# Tuning a minibinder against a Paracoccaceae endonuclease domain

The target is an endonuclease domain-containing protein from Paracoccaceae, or possibly one domain of it. The binding site is a largely helical surface that mixes hydrophobic side chains with polar and charged ones.

Target sequence: MQQTDLSKSRARHMRKEITPAERALWSVLRNLRFKGLKVRRQVPIGPYIADFYCADHRLIIEADGSGHGSPRDAQRDQWLATQGFRVLRLWNQEVLTNLPGCLATITCHTPEH

Starting binder, 80 residues: QLEDYSPREILRLIKKYGKKVTGDDVAAYEKRIRRLLKDDGISDDEILFLAMLVAIVQKAKGETLSDEQIVRFVRYLRRQ

In silico complex, binder last:
């Protein structure tokens, strides 16, 4: 198996500095333990690195700095969907200015059952 | 009493009222919690989360929360 391209992609991603929005979002996600939600950071999934991943719901949560959705984002999201993952994309500005609303949205996507 | 909310009920309030809470509301509760519970050893990350929950529950009740209510509720939340 050719792990070289995946290892390079993961290495470049890991060298990126965490953004203020990612830090704020993590502070919320790590504290949802009373809901039983287990969220991991910087999770490799195929050729991509997910910002946050909740295995119990196969849910990827991503902070998005552009808010516009690029063709590359659409291609990645489509590939992830074919693998059974759901992607919840939250604008960085929404995270930074309306974190309680983001919490509400995340809670709606992670129902208890 | 705020301590009577089960975790399931708190999740319902988050879904219903989370988008009605402002960043200013949260910041005000962060400051109050930091002052009132300074000896409880609560990290900055946890204070932000607790402030959001306090703000959400306050929005649901529609009433001003006293310092005593906030302290009791925060300590209750931390036990969950």
């Amino acid at each position: 198996m050719q792990q070289t391209d995946l290892s390079k992609s993961r290495a470049r991603h890991m060298r990126k500095e965490i953004t203020p929005a990612e830090r704020a979002l993590w502070s919320v996600l790590r504290n949802l333990r009373f809901k039983g939600l287990k969220v991991r950071r910087q999770v490799p999934i195929g050729p991509y690195i997910a910002d946050f991943y909740c295995a119990d719901h196969r849910l990827i949560i991503e902070a998005d700095g552009s808010g516009h959705g690029s063709p590359r984002d659409a291609q990645r999201d489509q590939w992830l969907a074919t693998q059974g993952f759901r992607v919840l994309r939250l604008w960085n500005q929404e995270v930074l200015t309306n974190l309680p609303g983001c919490l509400a949205t995340i809670t709606c996507h992670t129902p208890e059952h | 009493q705020l301590e009577d909310y089960s975790p399931r009920e708190i999740l319902r309030l988050i879904k219903k009222y989370g988008k009605k809470v402002t960043g200013d509301d949260v910041a005000a509760y962060e400051k109050r919690i930091r002052r009132l519970l300074k000896d409880d050893g609560i990290s900055d990350d946890e204070i932000l989360f607790l402030a959001m929950l306090v703000a959400i529950v306050q929005k649901a009740k529609g009433e001003t929360l006293s310092d005593e209510q906030i302290v009791r509720f925060v300590r209750y939340l931390r036990r969950q």

The binder's helix 1 lies against target residues Phe34, Lys35, Gly101, Leu103, Thr107, Cys108 and Glu112. Its helix 3 meets the target between Ser27 and Phe34, and at Leu99 and Pro100.

Every structure and effect reported here is computed by a model rather than measured. Each variant is built from, and compared with, the best design so far, called the reference. Mutated residues are always the binder's, and the residues they touch are the target's.

Variant 1 is Lys15→Ala/Asp24→Gly. Lys15, in helix 1, rests on target Thr107 and Cys108, while Asp24, in helix 2, makes no lasting contact. Swap in both and the binder is predicted to bind much like the reference, which stays in place. Ala15 only grazes Ala104 and Cys108, and binder Met52 picks up Leu103. The lysine's packing seems dispensable.

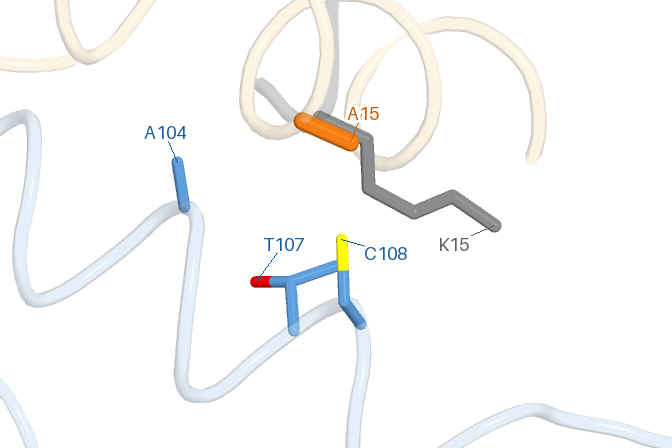
Lys15→Ala near target Ala104, Thr107 and Cys108, with the old side chain gray, the new one orange and the target's residues blue. Only one of the repeated predictions is pictured each time, with dashes for its possible hydrogen bonds; the text counts only contacts that most of the models share.

Variant 2, Lys15→Gln/Val26→Phe, changes the same lysine and a helix 2 valine that brushes target Pro100. The model reports severely impaired binding, and the pair is dropped. No reliable pose emerges. Since position 15 accepted alanine, the bulky phenylalanine is the likelier cause, though glutamine cannot be cleared.

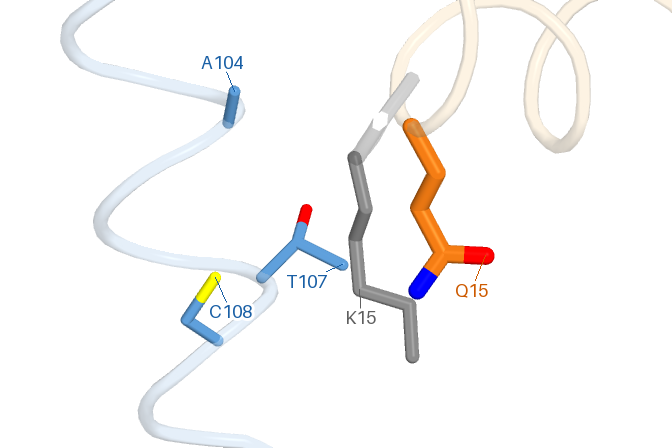
Lys15→Gln beside target Ala104, Thr107 and Cys108.

Variant 3 is Leu11→Lys/Val54→Ala. Leu11, in helix 1, sits against target Phe34, Lys35 and Glu112, whereas Val54, in helix 3, has no regular partner. Together the mutations strongly disfavor predicted binding and are discarded. The model cannot place the binder with confidence. A positive charge plausibly suits neither Phe34's ring nor Lys35, and the smaller alanine may also loosen the binder's fold.

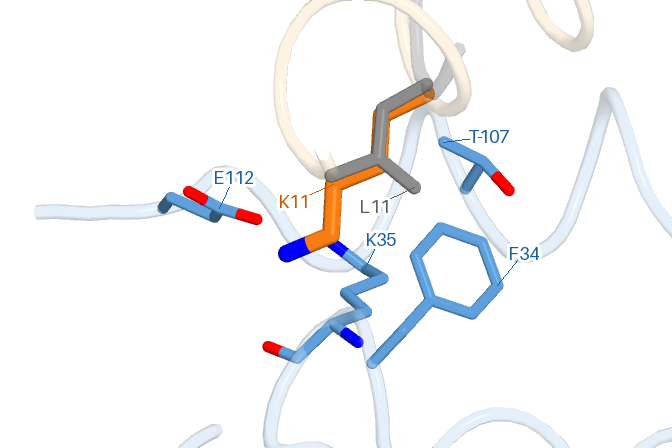
Leu11→Lys overlaid on the reference pose, with target Phe34, Lys35, Thr107 and Glu112.

Variant 4 is Gly18→Leu/Phe49→Asn. Gly18, in helix 1, shares a backbone hydrogen bond with target Gly101, and Phe49, in helix 3, lies against Asn31, Leu32 and Phe34. This mutant is expected to bind far less avidly than the reference and is set aside. Its pose is uncertain, and either change could be responsible: leucine adds bulk where two backbones meet, and asparagine gives up a broad hydrophobic surface.

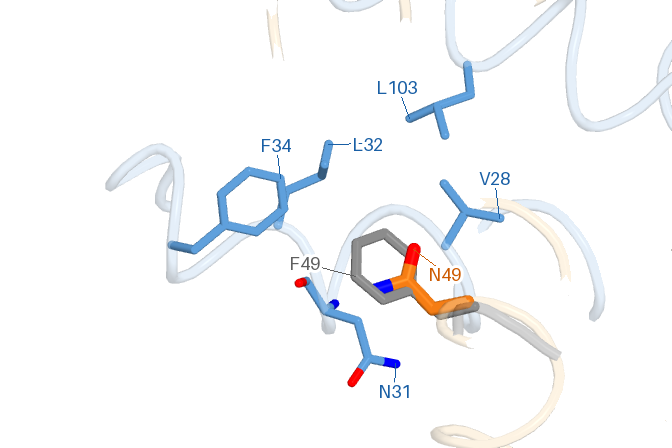
Phe49→Asn overlaid on the reference pose, among target Val28, Asn31, Leu32, Phe34 and Leu103.

Variant 5, Pro7→Ile/Leu11→His, alters two helix 1 residues near target Phe34, which Pro7 skims and Leu11 presses against. Their predicted effect is to weaken binding sharply, so neither is kept. There is no dependable pose to inspect, but a second polar replacement for Leu11 faring badly suggests that this spot needs a hydrophobic side chain.

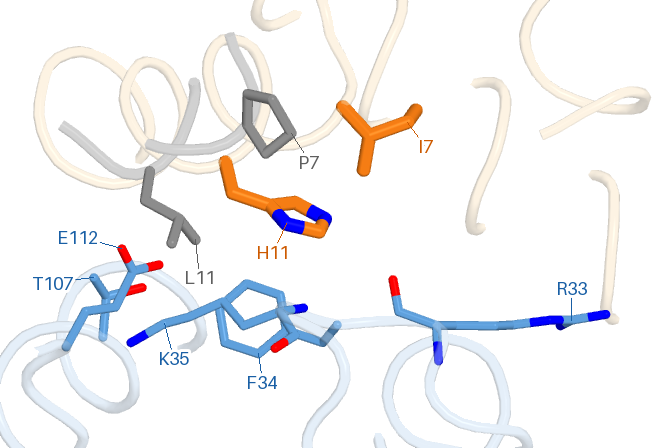
Pro7→Ile and Leu11→His near target Phe34, Lys35, Thr107 and Glu112.

Variant 6 is Leu48→Val/Phe49→Thr, in helix 3, where Leu48 contacts target Leu99 and Phe49 covers Asn31, Leu32 and Phe34. Swap these in and the design ends up a much weaker binder in the model, leaving the reference standing. The binding geometry is unresolved. Both new side chains are shorter and branch next to the backbone, so they probably reach less far and suit a helix less well.

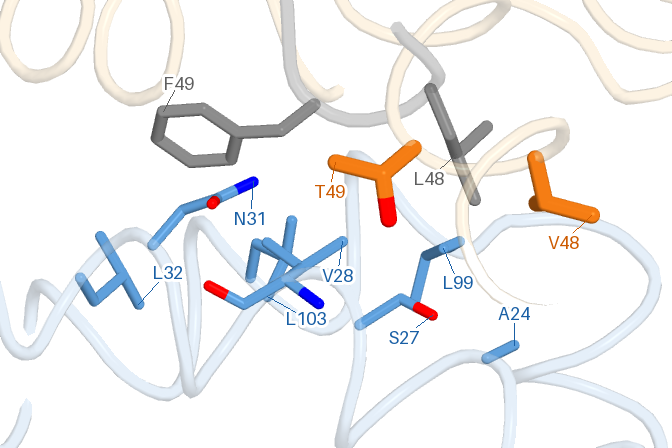
Leu48→Val and Phe49→Thr facing target Val28, Asn31, Leu32, Leu99 and Leu103.

Variant 7, Leu11→Ser/Lys15→Val, replaces the leucine on target Phe34 and the lysine on Thr107 and Cys108. The model's verdict is greatly impaired binding, and both are dropped. No convincing complex forms. Small, polar serine seems a poor substitute for leucine against an aromatic ring, although valine may add its own cost.

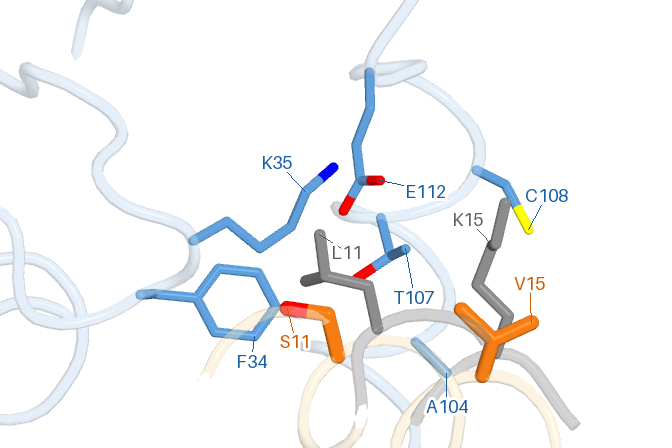
Leu11→Ser and Lys15→Val with target Phe34, Lys35, Thr107, Cys108 and Glu112.

Variant 8 is Gly18→Leu/Leu48→Glu, at the glycine hydrogen-bonded to target Gly101 and the leucine touching Leu99. These changes within the binding region heavily disfavor predicted binding and go no further. The binder's placement is again uncertain. Crowding at position 18 and a charge against hydrophobic Leu99 are both plausible causes.

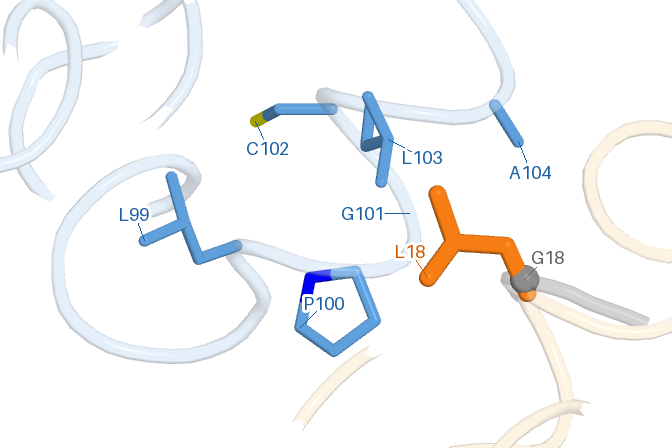
Gly18→Leu overlaid on the reference pose, beside target Leu99 through Ala104.

Variant 9 is Lys19→Pro/Gly23→Gln. Lys19, late in helix 1, leans on target Gly101, and Gly23, in helix 2, has no consistent contact. This mutant is expected to bind far more avidly and becomes the new reference. Pro19 sits on Ala104, Gln23 touches Thr97 and hydrogen-bonds to the backbone of Leu99, and binder Pro7 settles onto Phe34. Glutamine offers a polar anchor that glycine lacks, while proline may shape the helix end, but their contributions cannot be separated.

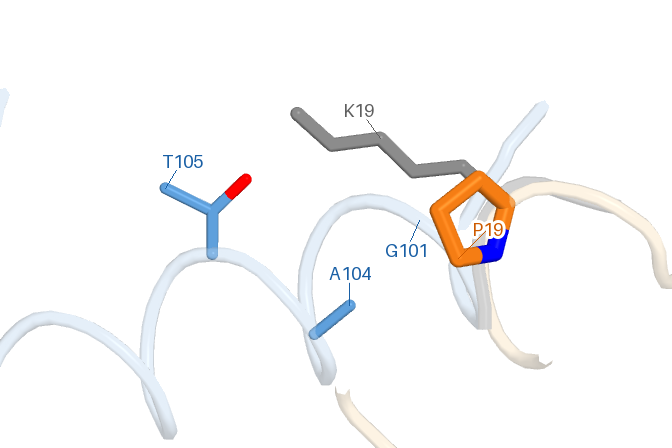
Lys19→Pro near target Gly101, Ala104 and Thr105.

Variant 10 adds Lys15→Val/Tyr29→Phe to that reference. Lys15 still meets target Thr107 and Cys108, and Tyr29, in helix 2, has no stable target contact. What the pair does to predicted binding is weaken it drastically, so it is rejected. With no trustworthy pose, contacts offer no explanation. Valine, also present in variant 7, may destabilize helix 1, or the tyrosine hydroxyl may matter within the binder.

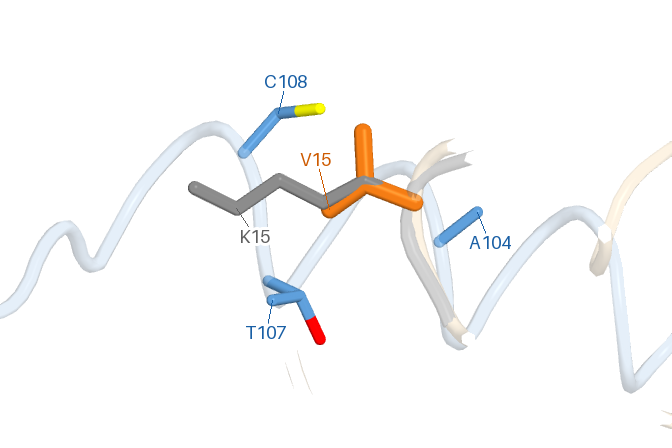
Lys15→Val overlaid on the reference pose, with target Ala104, Thr107 and Cys108.

Variant 11 is Pro7→Val/Leu13→Met, both in helix 1. Pro7 rests on target Phe34, while Leu13 makes no persistent contact. Swap them in and the design becomes a much stronger predicted binder, and the new reference. Val7 keeps the Phe34 contact and Met13 stays off the target. Elsewhere, binder Ile14, Gln23 and Asp45 gain packing against target Thr107, Asn98 and Arg30, respectively. The binder may simply seat better, through either mutation or both.

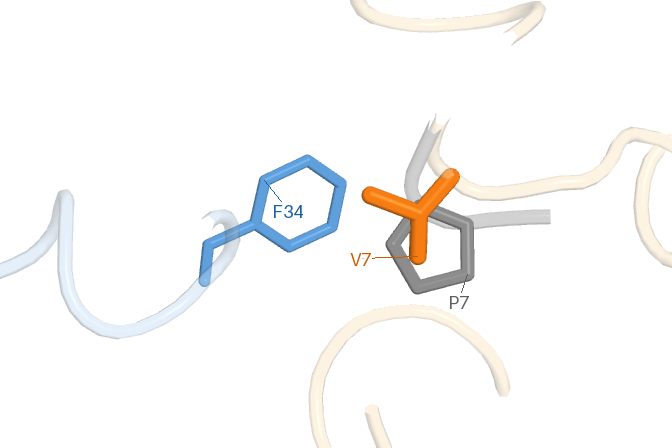
Pro7→Val beside target Phe34.

Variant 12 is Leu11→Arg/Met52→Ile. Leu11 now touches target Phe34, Lys35, Thr107 and Glu112, and Met52, in helix 3, spans Val28, Leu99, Pro100 and Leu103. The model returns badly impaired binding, and the reference holds. Arg11 gains a salt bridge to Glu112 and a hydrogen bond to Thr110's backbone but leaves Phe34, while Ile52 loses Val28 and Leu103. Binder Val7 picks up Lys35, but Leu77 loses Phe34 and Gln23 loses Asn98. The new polar bonds apparently cannot repay the lost hydrophobic packing.

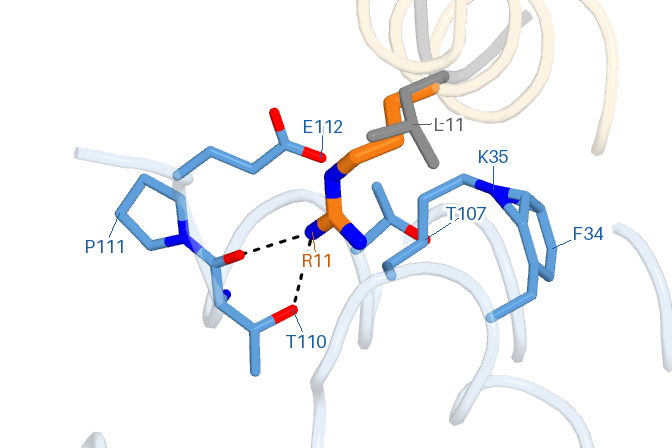
Leu11→Arg among target Phe34, Lys35, Thr107, Thr110 and Glu112.

Variant 13 is Val7→Trp/Gly18→Phe. Val7 contacts target Phe34, and Gly18 lightly touches Pro100, Gly101 and Ala104. By prediction, this mutant should bind far less avidly than the reference, and it is discarded. The model finds no clear pose. Either ring may be too large, and every variant that enlarges Gly18 has fared poorly, though always with a second mutation.

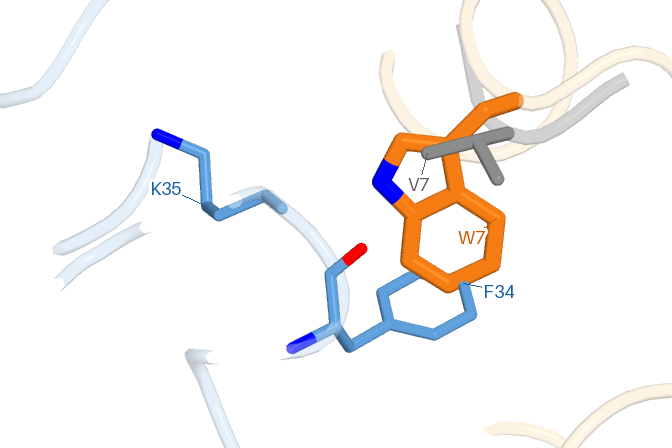
Val7→Trp overlaid on the reference pose, next to target Phe34 and Lys35.

Variant 14 is Val26→Met/Leu77→Ala. In the reference, Val26 rests against target Pro100, and Leu77, in helix 4, against Phe34. The computed effect is to weaken binding greatly, so neither is retained. The pose is unreliable. Alanine probably leaves part of Phe34 uncovered, and, as in variant 2, a larger residue may not fit at position 26.

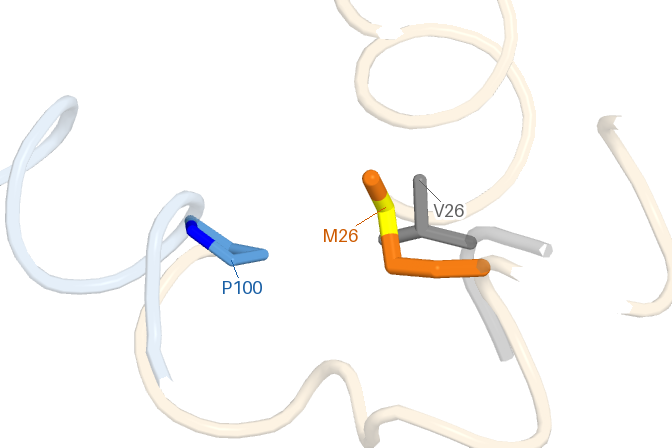
Val26→Met beside target Pro100.

Variant 15 is Pro19→Thr/Asp45→Glu. Pro19 sits on target Ala104, while Asp45, in helix 3, touches Ser27 and forms a salt bridge with Arg30. Swap in the pair and the binder ends up weaker in the model, so the reference stays. Glu45 preserves the aspartate's contacts, Thr19 only skims Gly101 and Ala104, and binder Gly18 regains its backbone bond to Gly101. Lost proline packing is the more visible explanation, though the longer acid could also contribute.

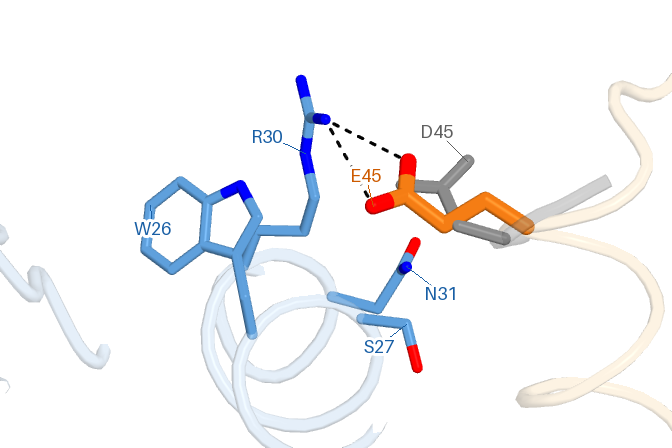
Asp45→Glu with target Trp26, Ser27, Arg30 and Asn31.

Variant 16 is Lys15→Glu/Leu53→Val. Lys15 lies on target Thr107 and Cys108, and Leu53, in helix 3, on Phe34. The model shows essentially unaltered binding, and the reference is kept. The pose differs, however: Glu15 contacts Phe34 and Leu103 and forms a salt bridge with Lys35, while Val53 has no steady partner. The new charge pair may offset lost packing, so this says little about either mutation in the earlier pose.

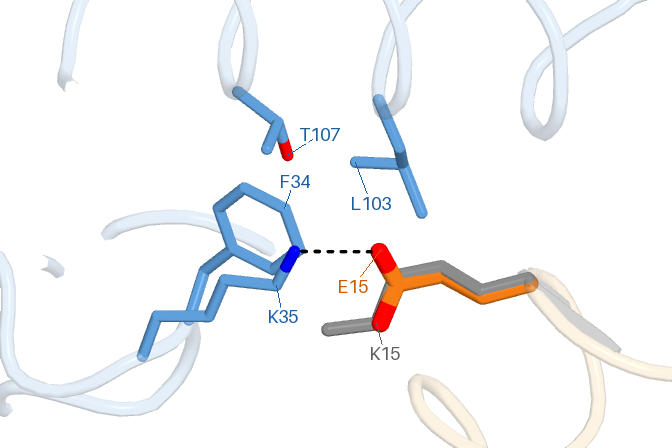
Lys15→Glu with the reference overlaid on the variant's pose, near target Phe34, Lys35, Leu103 and Thr107.

The best design overall is variant 11, carrying Pro7→Val/Leu13→Met/Lys19→Pro/Gly23→Gln. It is predicted to bind far better than the start, with a confidently modelled interface.

Final sequence: QLEDYSVREILRMIKKYGPKVTQDDVAAYEKRIRRLLKDDGISDDEILFLAMLVAIVQKAKGETLSDEQIVRFVRYLRRQ

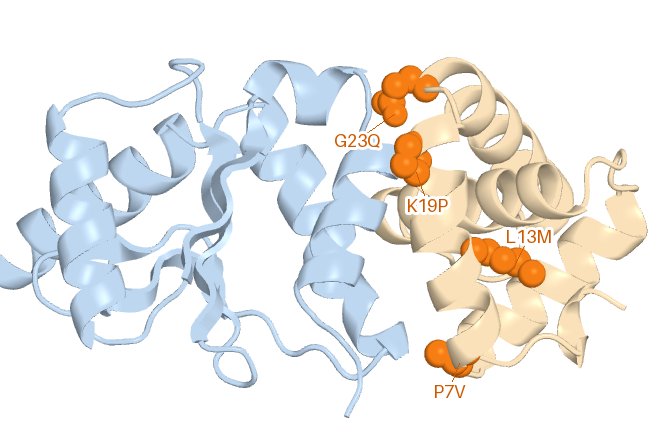
The final complex, with the target pale blue, the binder pale orange and side chains that differ from the start as orange spheres.

The predictions favor a binder that covers two hydrophobic areas. Target Phe34 is surrounded chiefly by binder Val7, Ile10, Leu11, Phe49, Leu53 and Leu77. The surface formed by target Val28, Leu99, Pro100, Leu103 and Ala104 takes binder Ile14, Pro19, Val21, Val26, Leu48 and Met52. Two polar anchors complete the interface: an acid at binder position 45 for target Arg30, and Gln23 for the target backbone at Leu96 and Leu99.

Because mutations come in pairs here, single-position preferences are inferences. The predictions favor leucine at binder position 11, a large hydrophobic ring at 49, long nonpolar side chains at 48, 52 and 77, and proline at 19 alongside glutamine at 23. Position 15 can do without its lysine, though valine looks risky. They argue against polar residues at 11 or 49, extra bulk at 18 or 26, and trading hydrophobic packing at 11 and 52 for a salt bridge.